Student: The target is a small GTP-binding protein from Methanobacterium: METKKILVLGDSDAGKRTALKHICNNLVETEAASYGKTTLNHKKLQIFSPSSAERFRFMKDILSKNMDGAIIIIDNTQGVTSSCEEMIDFVEEKGVPYLIFANKQDLNNSPLYTNYPDICILPTEAISGKGVVEGLNMLLQLVESEPVKIPTISY

The starting binder is a nanobody, numbered sequentially along its chain: QLQLVESGGGLVQAGGSMRLSCAASGSTRGYVSGWHRQAPGKQRELVAAILGEITLYDDSVKGRFTISRDNTKNTVYLQMNSLKVEDTAVYYCARYNMWGGERRAYWGQGTQVTVSS

Here is the predicted structure of the unmutated complex.
Amino acid sequence: METKKILVLGDSDAGKRTALKHICNNLVETEAASYGKTTLNHKKLQIFSPSSAERFRFMKDILSKNMDGAIIIIDNTQGVTSSCEEMIDFVEEKGVPYLIFANKQDLNNSPLYTNYPDICILPTEAISGKGVVEGLNMLLQLVESEPVKIPTISY
Amino acid sequence: QLQLVESGGGLVQAGGSMRLSCAASGSTRGYVSGWHRQAPGKQRELVAAILGEITLYDDSVKGRFTISRDNTKNTVYLQMNSLKVEDTAVYYCARYNMWGGERRAYWGQGTQVTVSS
Repeated sequence: METKKILVLGDSDAGKRTALKHICNNLVETEAASYGKTTLNHKKLQIFSPSSAERFRFMKDILSKNMDGAIIIIDNTQGVTSSCEEMIDFVEEKGVPYLIFANKQDLNNSPLYTNYPDICILPTEAISGKGVVEGLNMLLQLVESEPVKIPTISY
Repeated sequence: QLQLVESGGGLVQAGGSMRLSCAASGSTRGYVSGWHRQAPGKQRELVAAILGEITLYDDSVKGRFTISRDNTKNTVYLQMNSLKVEDTAVYYCARYNMWGGERRAYWGQGTQVTVSS
């Protein structure tokens, strides 16, 4: 059984800590990052969430090394900020599966506007845990699946 | 080149049931499959998603709608029960390829669902 490494990104107060509490039994929090372990469907996960604080900006690069997948949590009441776009671009460059949680559905359930129309966006409510475990399970299936190749469409 | 065709829409009375189908022209194993809807004057919203055995639903349909799949037919279904007037929309199916540095979503043409009171 291989341990999978998952990175969780998001702006301050987007719901990262709250979502991690629904996933991890023992969440270790430092000023630089949060770290937790869990077992889901008999698979071990290590979950890292770097601090959004500016002085720890380098932690994203360190924690992303050899990651198997990522989750980006977006506060649906704030929408896709420039910081969110930087996180999306960052994960896209890593070439791993990732999902976006459109969080705080209890406060704003309007569709999330984005310049990335082909990204899978799942509604979540981290405070109640709705959608969080389901989304993580979907990500885990993507991480463990072989890439599916589709014939390239002619222009 | 991956083509998706929805079917099963139409007119139904409130409280009724309807099943939508979305057939893909090729295998989409490993894709996140979704149903979306767009009501007049509103933005398209996710209704349900499935990958393998894992499903996720928007709160407004949870308990009433069921997404399922048949991989031998490359088809995803949306069973809609206890329909409300508010469920009136064009329903679109999607397949999201999450692999590599390439992002591709494939969409069907949409099927109209109208719920009358």

Where do they meet?

Tutor: The binder's CDR2 lies against a target helix bearing E134, N137, M138, Q141 and L142. Its CDR3 covers target D118, I119 and C120 and reaches E92 and Y98. All the structures and binding effects we discuss are computed predictions, not laboratory measurements.

Student: Binder I54 rests on target E134, N137, M138 and Q141. Does I54M strengthen binding?

Tutor: No, predicted binding gets weaker, and the binder has no reliable placement. Flexible methionine may fit this helix less well than a side chain branched near the backbone. The starting design remains the parent, meaning the best so far, on which each new design builds.

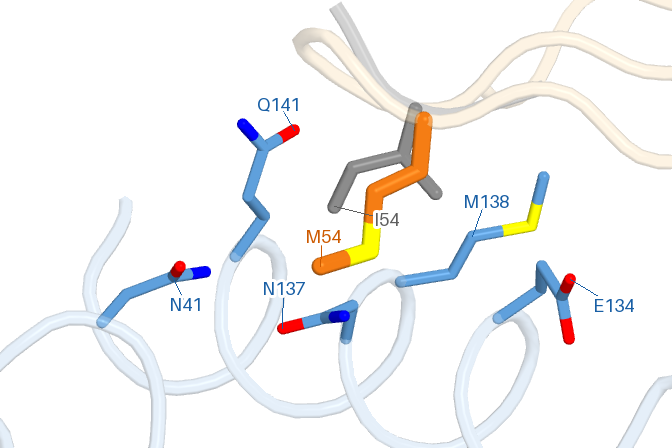
I54M on the parent's pose near target E134, N137, M138 and Q141, with the old side chain gray, the new one orange and target residues blue. Throughout, dashed lines are the polar contacts of just the one model drawn; the discussion ignores those that don't recur across predictions.

Student: Binder Y106, in CDR3, makes no lasting target contact. Any benefit from Y106M?

Tutor: None. It's a predicted liability, and the pose becomes uncertain. The contacts don't explain this, though the ring may support the loop's shape.

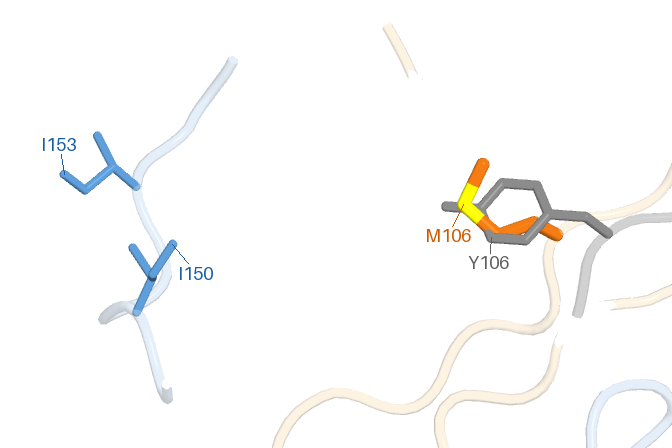
Y106M with target I150 and I153.

Student: I54L+R103A alters the binder's helix contact and its R103, which salt-bridges target E92, hydrogen-bonds to Y98 and touches I119. Which way does affinity move?

Tutor: Downward, in the prediction, with no dependable pose. Alanine cannot pair with a charge, and leucine branches differently from isoleucine, so either change could be responsible.

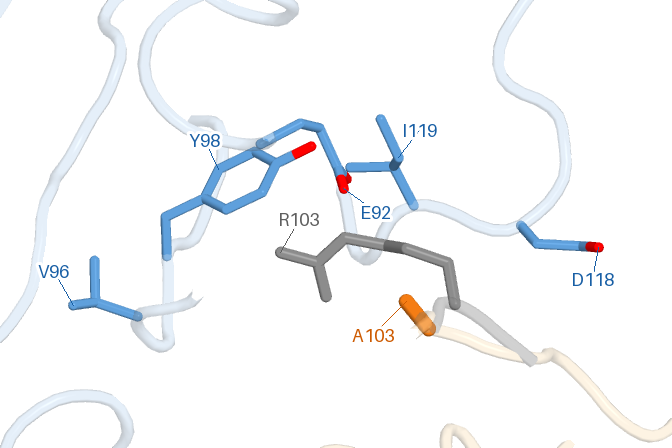
R103A on the parent's pose near target E92, Y98 and I119.

Student: Binder M98, in CDR3, sits against target C120 and L142. Is M98R likely to hurt the interaction?

Tutor: No, it is expected to help greatly, and this becomes the parent. R98 keeps target L142 and hydrogen-bonds to S145. The pose shifts: binder W99 trades target L142 and S145 for V96, while binder R104 gains a salt bridge to target E92 and a hydrogen bond to the P117 backbone. The gain may owe more to this rearrangement than to the new arginine's own contacts.

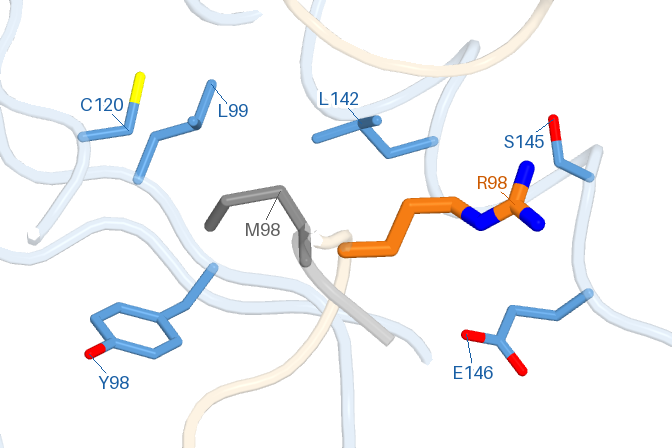
M98R with target C120, L142 and S145.

Student: Besides those bonds, binder R104 now touches target D118 and I119. True or false: R104A strengthens binding.

Tutor: False; modelled binding gets far weaker, and no convincing pose emerges. Alanine has neither arginine's reach nor its charge, which suggests that this acidic patch needs a positive partner.

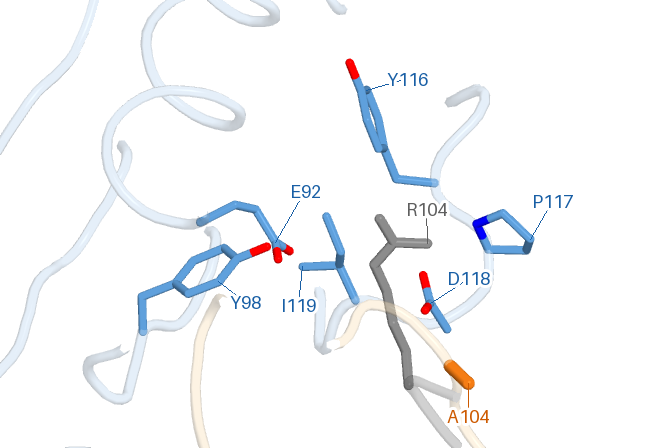
R104A with target E92, P117, D118 and I119.

Student: Binder I54 still lies on the helix, and binder Y96, in CDR3, covers target D118, I119 and C120. Does I54T+Y96F strengthen binding?

Tutor: Yes, it strengthens predicted binding, and both changes carry forward. T54 stays against target E134, N137 and M138 while hydrogen-bonding to N137 and Q141. F96 keeps tyrosine's contacts. The backbone of binder L51 also bonds to target Q141, and binder R98 now pairs with target E92. Threonine's hydroxyl plausibly suits the helix's amide side chains, but neither change can take sole credit.

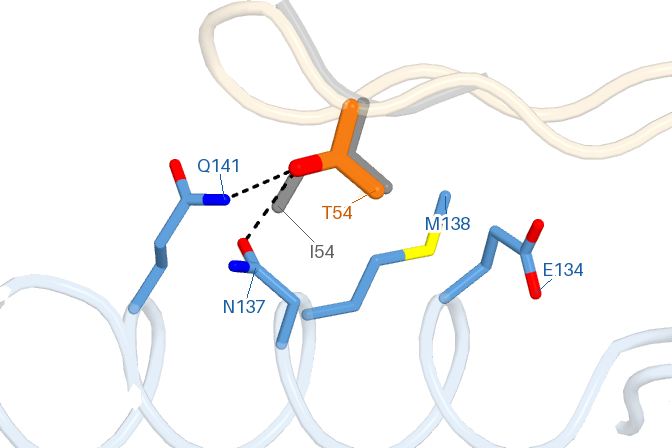
I54T with target E134, N137, M138 and Q141.

Student: Binder G52 grazes target Q141, binder F96 covers target D118 to C120, and binder R98 meets target E92, P97 and Y98. Any benefit from G52A+F96Q+R98K?

Tutor: None; it is computed to be a liability. A52 presses on target Q141, Q96 bonds to the target backbone at P117 and I119, and K98 pairs with target E92, D118 and the Y98 backbone. However, binder L51 and T54 lose their bonds to target Q141. Crowding there, or losing the aromatic ring, may outweigh the new polar contacts.

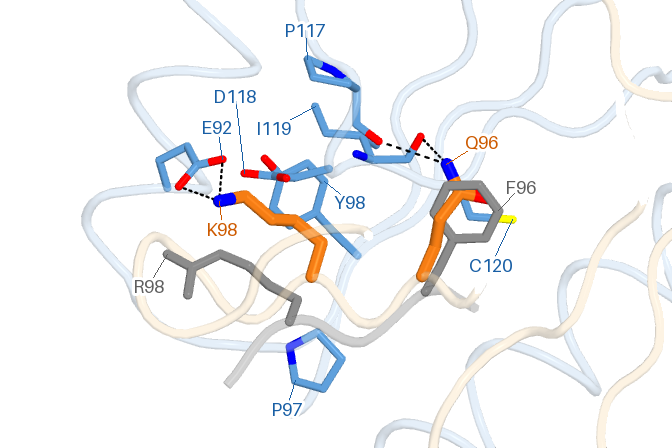
R98K and F96Q with target E92, Y98, P117, D118 and I119.

Student: Binder L56, in CDR2, nestles among target L122, P123, G131 and E134. Where does affinity go with L56T?

Tutor: Sharply downward, as modelled. T56 leaves those residues and touches target M138 instead. Threonine is probably too short and polar to fill that largely nonpolar surface.

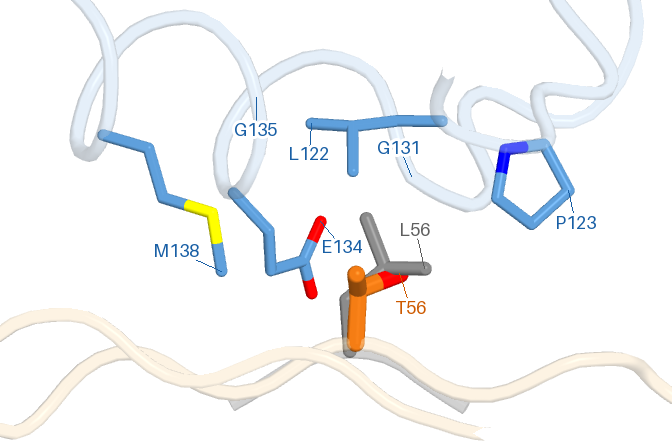
L56T with target L122, P123, G131, E134 and M138.

Student: Binder I50, in CDR2, only brushes target M138, while binder F96 rests on target D118 to C120. Is I50F+F96W likely to hurt?

Tutor: Yes, it is predicted to hurt badly. The binder finds no trustworthy placement. Both side chains grow, so crowding is plausible, but I can't separate their effects.

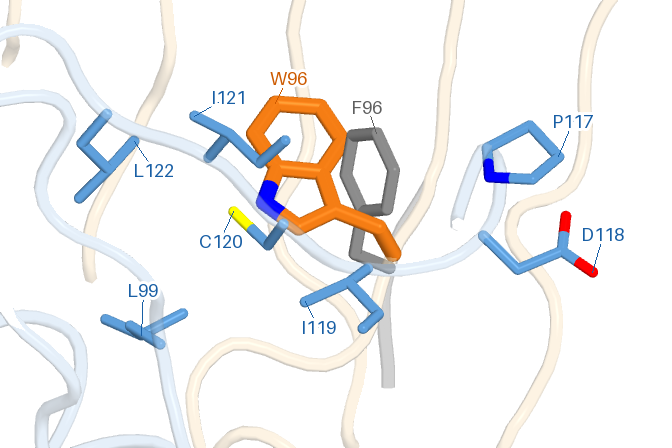
F96W on the parent's pose near target D118, I119 and C120.

Student: Binder R98 salt-bridges target E92 and leans on P97 and Y98. True or false: R98G strengthens binding.

Tutor: True, predicted binding improves, giving a new parent. Binder G98 forms a backbone-to-backbone hydrogen bond with target Y98, in a strand. That pairing may seat the loop better, and the lost salt bridge may be dispensable because binder R104 also serves target E92.

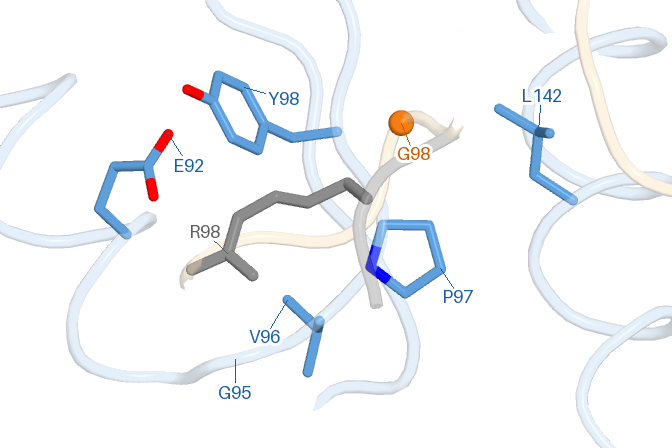
R98G with target E92, P97 and Y98.

Student: Binder T54 touches target E134 and M138 and hydrogen-bonds to N137 and Q141. Does T54L strengthen binding?

Tutor: No, computed binding gets much weaker. L54 touches target N137, M138 and Q141, but its side chain cannot hydrogen-bond, and binder L51 loses its bond to target Q141 too. Binder R103 also replaces R104 at target E92. Together with I54M, this suggests that the position prefers branching near the backbone, ideally with a hydroxyl.

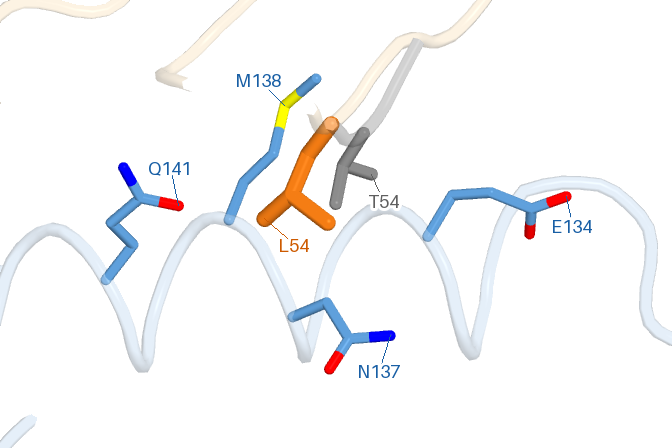
T54L with target E134, N137, M138 and Q141.

Student: Binder G98 holds target Y98 through the backbone alone. Any benefit from G98E?

Tutor: None. It's a large predicted liability, leaving the pose unresolved. A negative charge near target E92 and D118 would probably be repelled.

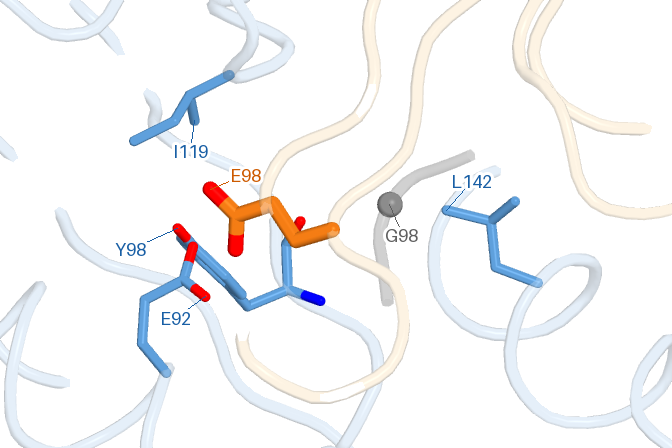
G98E on the parent's pose near target E92, Y98 and I119.

Student: Binder F96 covers target D118 to C120, binder G98 pairs with target Y98, and binder R104 bonds to target E92 and Y98. Which direction does affinity move with F96Y+G98Q+R104Y?

Tutor: Far downward, by prediction. Y96 keeps the same contacts, and Q98 keeps the backbone bond while adding target L99, C120 and L142. Y104 merely skims target D118 and I150, and binder R103 takes over target E92. Losing the arginine is a reasonable suspect given R104A, but the other changes may contribute.

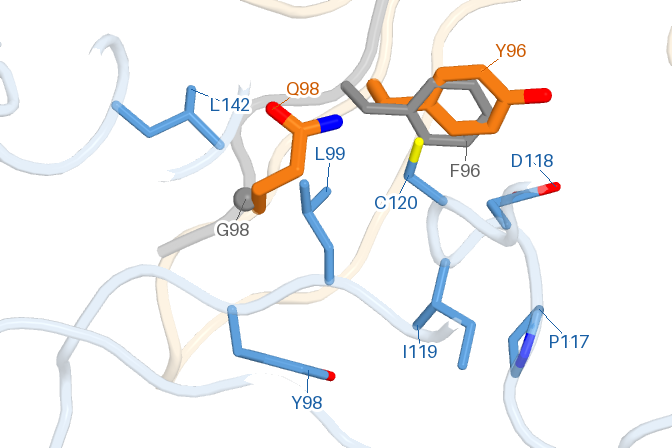
G98Q and F96Y with target Y98, L99, D118, C120 and L142.

Student: Binder L56 sits by target L122 and P123, binder F96 by target I119 and C120, and binder G100 just reaches target E92 and V96. Is L56D+F96R+G100K likely to hurt?

Tutor: Yes, the expected harm is large, and no credible pose remains. Putting charges at two hydrophobic contacts is probably costly, and replacing glycine may strain CDR3. Their shares are unknown.

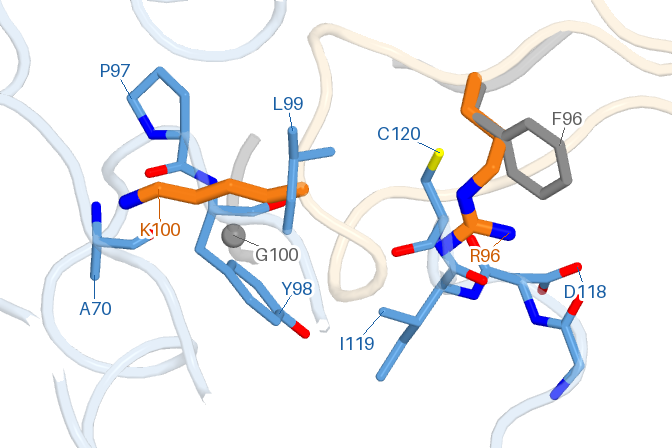
F96R and G100K on the parent's pose near target P97, Y98, D118 and C120.

Student: In the binder's CDR1, R29 has no stable target contact and V32 touches target C120 and L142. Binder G98 has its backbone bond. True or false: R29N+V32I+G98M strengthens binding.

Tutor: True, modelled binding improves, and this becomes the parent. N29 stays out of contact, while I32 lies on target L99, C120 and M138. Binder M98 keeps the backbone bond and nestles against target Y98, L99, I119 and C120. Binder R103 takes over target E92 and Y98 from R104. Fuller hydrophobic packing may explain the gain, though no change is isolated. Methionine is also the starting residue here, so its value seems to depend on its neighbours and the pose.

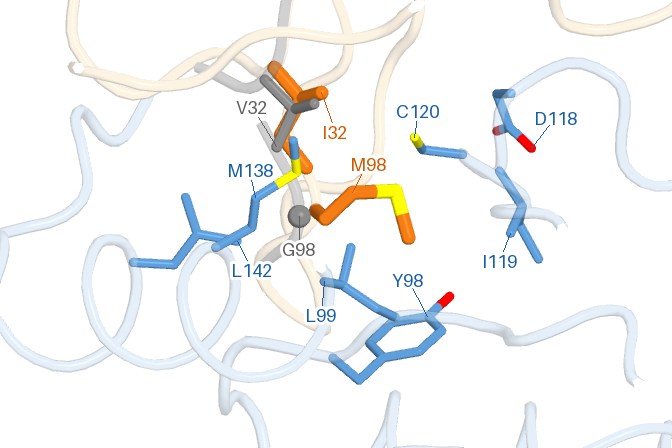
G98M and V32I with target Y98, L99, I119, C120 and M138.

Student: Binder T55, in CDR2, has only glancing contact with target E134 and M138. Does T55K strengthen binding?

Tutor: No, predicted binding stays about the same, so the parent stands. K55 is just as peripheral and forms no salt bridge with target E134, which probably explains the indifference.

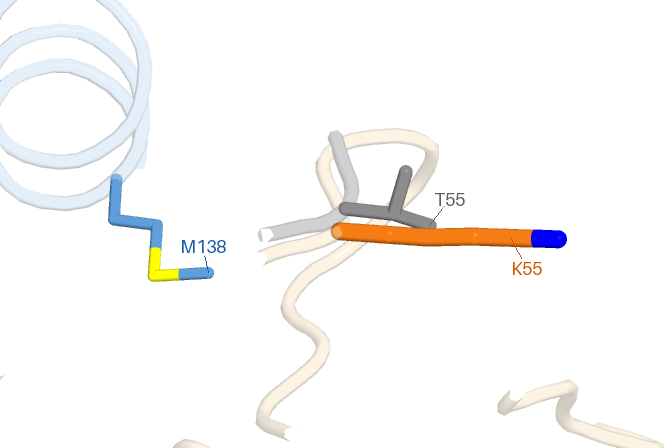
T55K with target M138.

Student: Which design is best overall?

Tutor: The one carrying R29N+V32I+I54T+Y96F relative to the start. It has a confidently modelled interface and is predicted to bind far better than the starting design. Its sequence is: QLQLVESGGGLVQAGGSMRLSCAASGSTNGYISGWHRQAPGKQRELVAAILGETTLYDDSVKGRFTISRDNTKNTVYLQMNSLKVEDTAVYYCARFNMWGGERRAYWGQGTQVTVSS

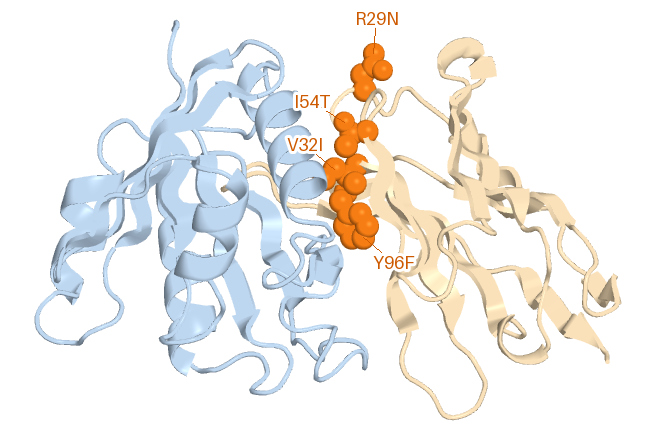
The whole final complex, with the target pale blue, the binder pale orange and side chains that differ from the start as orange spheres.

Student: So what does this target want from a binder?

Tutor: The predictions favor a hydrophobic centre, with binder I32, F96 and M98 gathered around target C120 and nearby L99 and I119, and the backbone at binder 98 and 100 paired with target Y98 and V96. In CDR2, they favor leucine at 56 against target L122 and P123, and a small, branched hydrogen-bonding residue at 54 for target N137 and Q141, with binder L51 also resting on that helix. They also favor keeping the binder's arginines at 103 and 104, either of which can pair with target E92.

They disfavor leucine or methionine at binder 54, a short polar residue at 56, an acid at 98 and methionine in place of Y106. Position 96 appears best kept a modest aromatic ring, although that evidence comes only from combined changes.